# Mutating a minibinder against a fish protein kinase

The target is a non-specific serine/threonine protein kinase from Denticeps clupeoides.

Target sequence, possibly a single domain: MDQYHVLDMIGEGSFGRVYKGRKKYSGQVVALKFIQKVGRTEKELRSLKSEIDIMRRLQHPNIVLLLDSFETQREVVAVTEYAEGELFQILQDDGSLPERQVREIACQLVSALYYLHSHRILHRDMKPQNVLLGKGGVVKLCDFG

Starting minibinder: VSWEEFFELIEEFRSGKMSSKEAYKRFKEMYEEYADDDDDDDDDELAFLLYVLAMLFKFASAR

Predicted complex (target, then binder):
Amino acid sequence: MDQYHVLDMIGEGSFGRVYKGRKKYSGQVVALKFIQKVGRTEKELRSLKSEIDIMRRLQHPNIVLLLDSFETQREVVAVTEYAEGELFQILQDDGSLPERQVREIACQLVSALYYLHSHRILHRDMKPQNVLLGKGGVVKLCDFG
Amino acid sequence: VSWEEFFELIEEFRSGKMSSKEAYKRFKEMYEEYADDDDDDDDDELAFLLYVLAMLFKFASAR
């Protein structure tokens, strides 16, 4: 925790709370996912840690990278790449995209999902909201496991 | 619908052989065909990909 500045909360749910953060000294913007240990069984905690281990091994330009993870007395924390916006929210706001950009986005999504398929990683609740658009128009898949 | 069929279609699209309008039609048809299947197929990634691509190409401008 002393390696990161915790900024605004950007999400909340049964999974836990997600904050925008910044790594000290480098200024790298990150997402900090705080998952409470209270109310979870030992089996549930082992499952959570196994999912983090899977995320640690995922290295693909179109999949949100796990940068760090750690555990406090009260929480498990996952630190990932930050992506500013949800792709489909941006599409709804803008109305349309040039065909070239659509092709680039489609190819990135296919590449990411093929990678997951090849590594036999199952994303049980994949939703359009899990498709993010980051800096430079780079597509990032998140919240899978 | 199979991953092999899907990737062959993607290669046609990536190579420029297929327009966005044709891609939308083909991905939508594949998704509808897949979604109507009541088989115990656990390939949720393919279903998601087909859905997302159909929606994405719906927003494409043919210019």

All structures and binding effects here come from computation, and none from measurement.

## Helix 3 and the loop after helix 1

What happens when the binder takes G to L at position 16 and L to R at position 53? G16, in a loop, grazes the target's R103, while L53, in helix 3, rests against the target's A106.

Computed binding goes down, so the starting design remains the baseline, the best design so far. The candidate cannot be placed reliably on the target. Arginine may suit the nonpolar site poorly, or the loop may need glycine's flexibility.

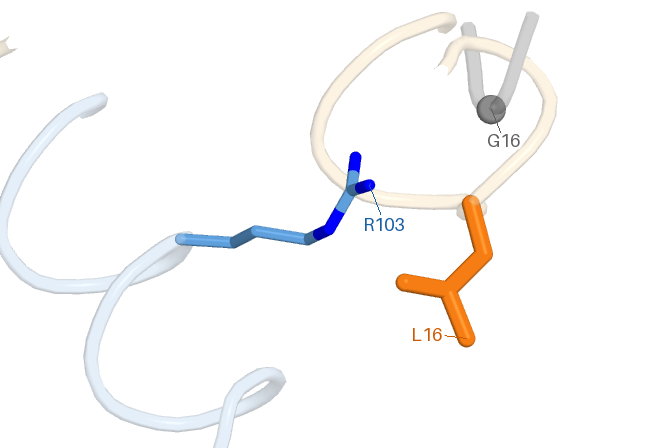
G to L at position 16 near the target's R103, with the old side chain gray, the new one orange and target residues blue. Throughout, dashed lines are the polar contacts of just the one model drawn; the description keeps to bonds found in a majority of the models.

How does L to E at position 49 fare? The binder's L49, in helix 3, lies against the target's L109, V110 and L113.

Computed binding stays about level, and the baseline stands. The result is doubtful, because the candidate has no dependable bound position. A charge among these nonpolar residues would ordinarily be costly, so this is weak evidence that glutamate fits.

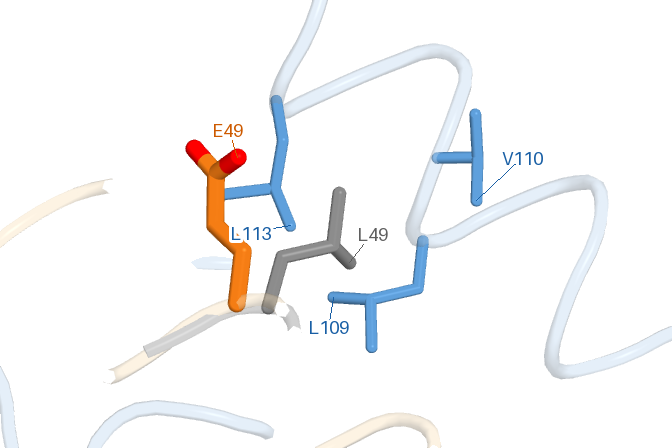
L to E at position 49, with the target's L109, V110 and L113.

What about L to I at position 49 with F to K at position 59? L49 meets the same nonpolar patch. Farther along helix 3, F59 touches the target's L91 and G95 and forms a backbone hydrogen bond with its L97.

Computed binding goes up, and both mutations enter the baseline. I49 keeps the target's L109 and L113, while K59 keeps L91 and the bond to L97. Contacts with the target's V110 and G95 drop away at these positions, as do the binder's S20 backbone bond to E99 and its L56 contact with V102. These losses do not explain the gain, and neither mutation can be credited alone.

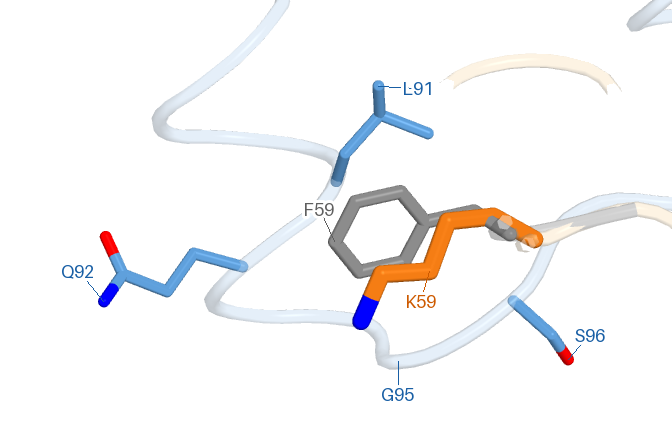
F to K at position 59, with the target's L91, Q92, G95 and S96.

Where do F to Y at position 57 and K to F at position 59 lead? In helix 3, F57 contacts the target's V102, R103 and A106, while K59 touches its L91 and bonds to its L97 backbone.

Computed binding falls sharply, and the candidate is dropped. Its placement is too uncertain to assign contacts. Since the starting design accommodates F59, suspicion falls on burying the new tyrosine hydroxyl, though that mutation is not tested alone.

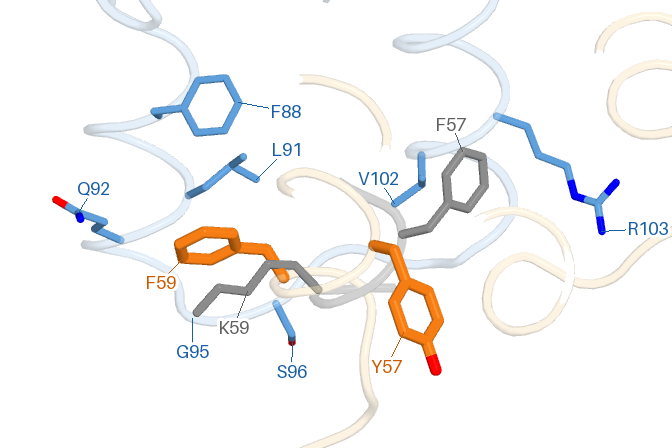
K to F at position 59 and F to Y at position 57, with target residues including L91, G95, V102 and R103.

## Helix 1 and the ends of helix 3

What follows from R to I at position 14 with E to K at position 45? R14, in helix 1, brushes the target's C107 and V110. E45, early in helix 3, hydrogen-bonds to the backbone of the target's H123.

Computed binding goes far down, and neither mutation is kept. No trustworthy complex emerges. Lysine may be unable to replace glutamate's hydrogen bond, but the isoleucine could also contribute.

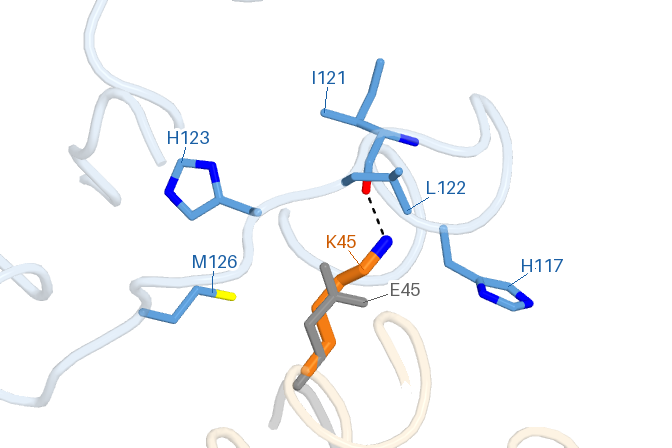
E to K at position 45, with the target's H117, I121, L122, H123 and M126.

Does K to R at position 59 make a difference? The binder's K59 leans on the target's L91 and shares a backbone hydrogen bond with its L97.

Computed binding hardly moves, so lysine stays. R59 keeps those interactions and adds hydrogen bonds to the backbone of the target's L91 and G95. They may merely replace bonds to water, leaving little net benefit.

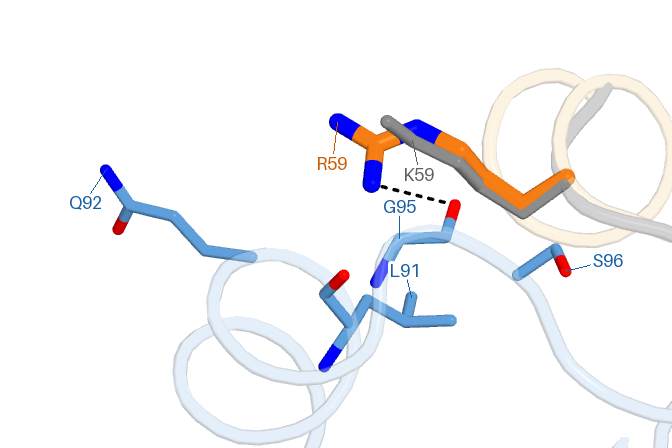
K to R at position 59, with the target's L91, Q92, G95 and S96.

How does the interface respond to I to F at position 10? I10, in the binder's helix 1, touches the target's V110.

Computed binding goes up, and F10 joins the baseline. The ring keeps V110 and also reaches the target's A106 and C107. Their small side chains probably leave room for a larger residue to cover more nonpolar surface.

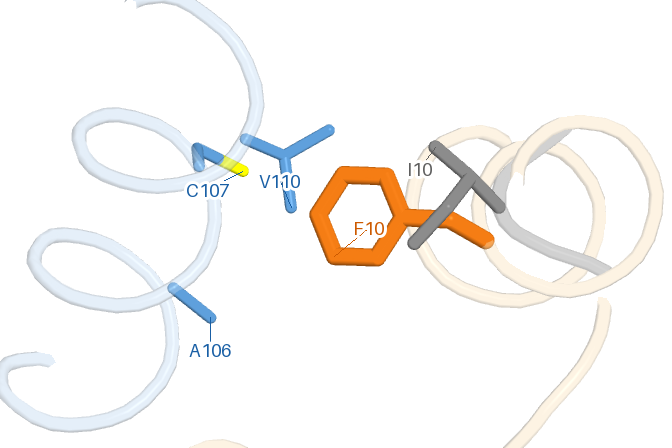
I to F at position 10, with the target's A106, C107 and V110.

## The acidic loop and the aromatic contacts

What does D to E at position 42 do? D42 sits in the binder's acidic loop before helix 3 and has no lasting contact with the target.

Computed binding is essentially unchanged, and aspartate remains. E42 also finds no regular partner, although the binder's R14 settles against the target's C107. Lengthening a side chain of the same charge probably matters little here.

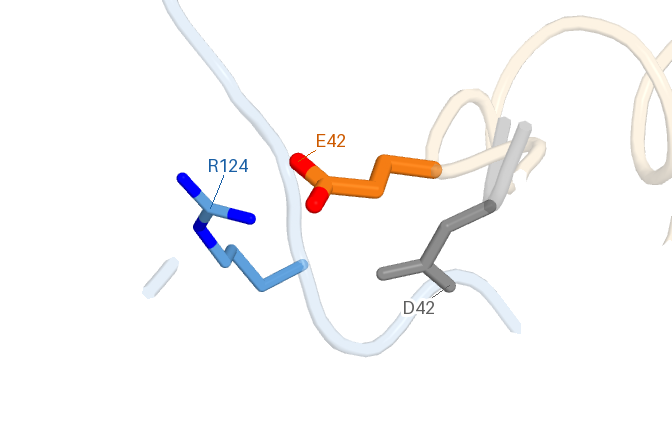
D to E at position 42, with the target's R124.

And W to K at position 3? Near the start of helix 1, the binder's W3 lies against the target's H117.

This candidate's computed binding goes down, so tryptophan is retained. K3 still touches H117, the binder's F6 and F7 gain the target's L113, and F7 also reaches H117. A thin, charged lysine probably covers the histidine less well than a broad ring, and the added contacts do not appear to compensate.

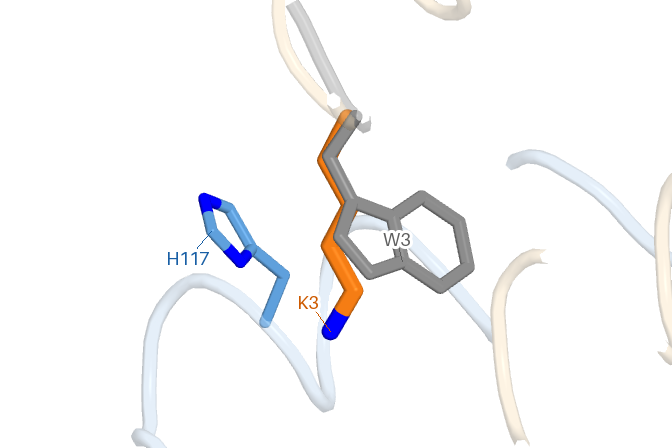
W to K at position 3, with the target's H117.

What comes of F to E at position 10 with F to Y at position 48? F10 covers the target's A106, C107 and V110. F48, in helix 3, nestles among the target's M126, K127, P128 and V131.

Computed binding drops steeply, and both phenylalanines stay. E10 retains only V110, and Y48 loses V131. Both mutations bring polar groups to largely nonpolar sites, a likely cost that cannot be divided between them.

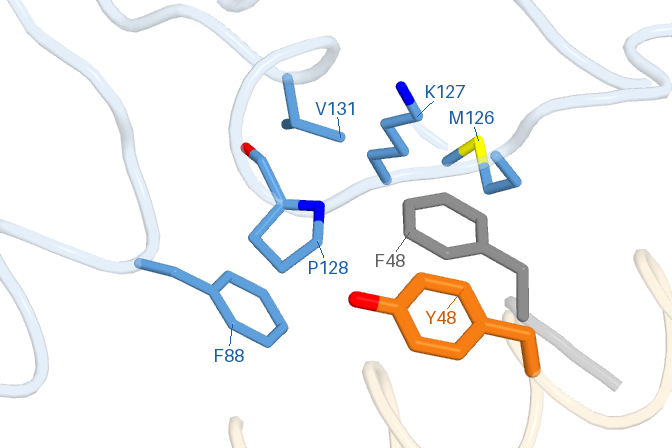
F to Y at position 48, with the target's F88, M126, K127, P128 and V131.

## Along helix 3 to the tail

How do E to Q at position 45 and R to N at position 63 play out? E45 touches the target's H123 and hydrogen-bonds to its backbone. R63, the binder's last residue, has no consistent target partner.

Computed binding goes up, making this candidate the baseline. Q45 keeps the hydrogen bond and lies against the target's L113, L122 and M126, while N63 hydrogen-bonds to its S96. The binder's F48 trades the target's P128 for L141, and its Y51 picks up P128. A neutral amide is probably easier to bury than glutamate, but either mutation could supply the gain.

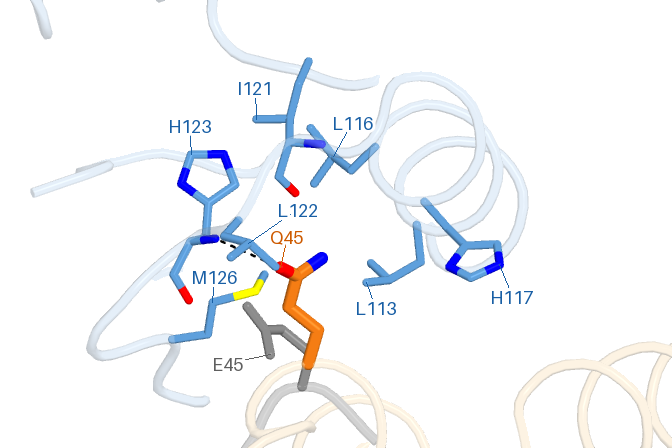
E to Q at position 45, with target residues including L113, L122, H123 and M126.

What if W to H at position 3 accompanies Q to E at position 45? W3 rests on the target's H117, while Q45 contacts its L113, L122 and M126 and bonds to its H123 backbone.

Computed binding goes down by a wide margin, and the baseline holds. H3 still meets H117, but E45 keeps only L113. The binder's F6 and F7 gain L113, and its F48 shifts from L141 back to P128. Its I49 loses L109, and its S20 loses the backbone bond to E99. The smaller ring and the restored charge may both unsettle the fit.

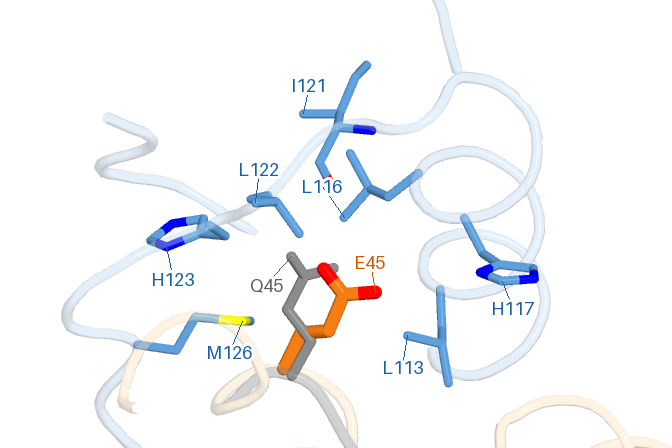
Q to E at position 45, with target residues including L113, L122, H123 and M126.

Does M to H at position 55 matter? M55, midway along the binder's helix 3, contacts the target's F88.

Computed binding holds steady, and methionine stays. H55 also meets F88, as does the binder's Y51 now. Either side chain seems able to lie against this aromatic ring.

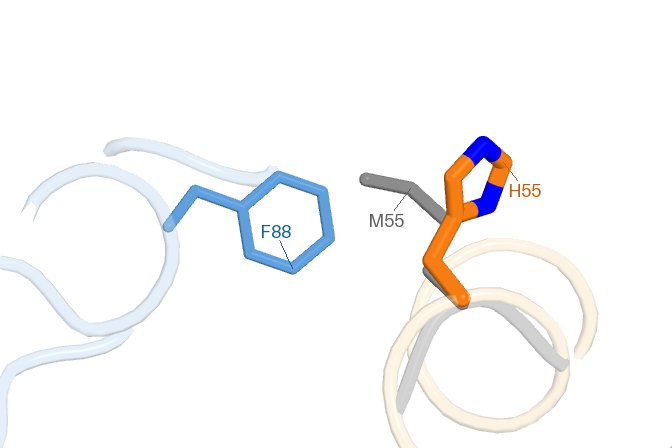
M to H at position 55, with the target's F88.

## The edges of the interface

What is the effect of R to E at position 14 with D to P at position 41? R14 skims the target's R103 and C107, while D41, in the acidic loop, has no persistent target contact.

There is little change in computed binding, and neither mutation is adopted. E14 rests against C107, P41 grazes the target's L122 and R124, and the binder's S61 gains a hydrogen bond to the target's L97 backbone. Both mutated positions are probably too peripheral to count for much.

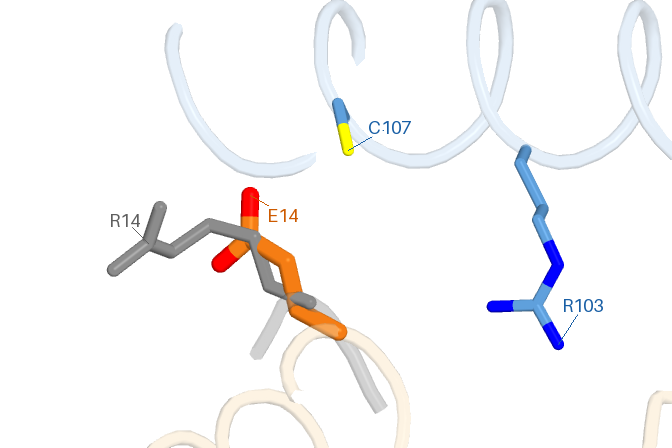
R to E at position 14, with the target's R103 and C107.

What happens with L to T at position 46? L46, in the binder's helix 3, makes no regular contact with the target.

Computed binding goes down sharply, so leucine stays. T46 has no regular target contact either, but the binder's I49 loses the target's L109 and V110, and its F48 swaps L141 for P128. Threonine is smaller and less suited to a helix, so it may weaken the structure that positions these residues.

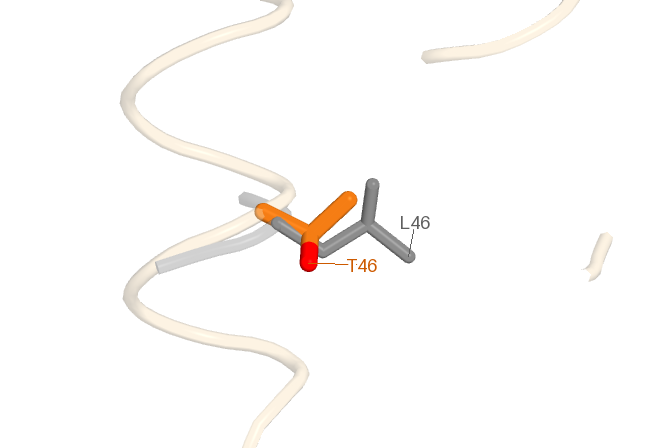
L to T at position 46, with no target residue close enough to be drawn.

How does D to P at position 41 fare alone? The binder's D41 lies in the acidic loop without a stable target partner.

Computed binding remains about the same, leaving the baseline in place. P41 forms no lasting target contact either, suggesting that the loop can absorb proline's rigidity here.

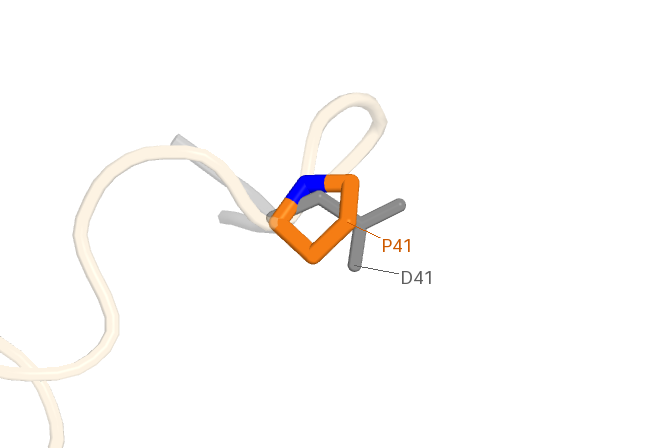
D to P at position 41, with no target residue close enough to be drawn.

## What the predictions favor

The best design carries I to F at position 10, E to Q at position 45, L to I at position 49, F to K at position 59 and R to N at position 63. Its computed binding is far above the starting design's, and its interface is predicted with confidence.

Final minibinder: VSWEEFFELFEEFRSGKMSSKEAYKRFKEMYEEYADDDDDDDDDQLAFILYVLAMLFKKASAN

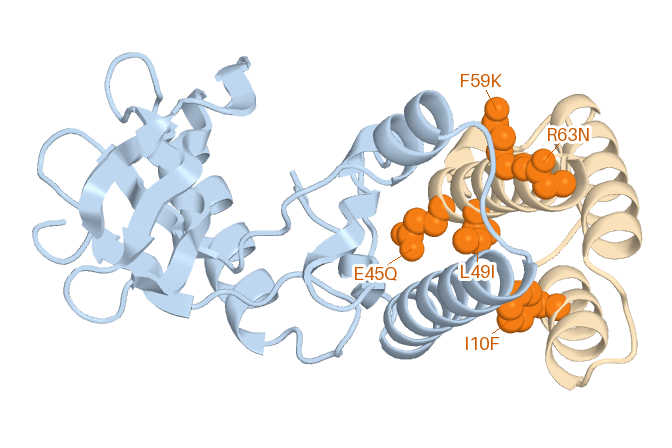
The whole final complex, with the target pale blue, the binder pale orange and side chains that differ from the start as orange spheres.

The predictions favor nonpolar coverage of the target's helical face from V102 to H117. The binder's helix 1 supplies aromatic rings, with W3 on H117, F6 and F7 on V110, and F10 across A106, C107 and V110. Its helix 3 supplies the hydrophobic I49, L53, L56, F57 and A60 along the same face. The binder's F48 fits among the target's M126, V131 and L141, while its Y51, V52 and M55 cover the target's F88 and P128.

At the margins, the predictions favor neutral hydrogen-bonding groups, with the binder's Q45, S20 and N63 pairing with the target's H123 backbone, E99 and S96, respectively. Binder position 59 accepts lysine or arginine, and positions 14, 41, 42 and 55 tolerate some variation.

They disfavor lysine in place of the binder's W3, and threonine in place of its L46, even though L46 appears to act indirectly. Charges at binder positions 10, 45 and 53 and hydroxyls at 48 and 57 also look best avoided, although that evidence comes from paired mutations.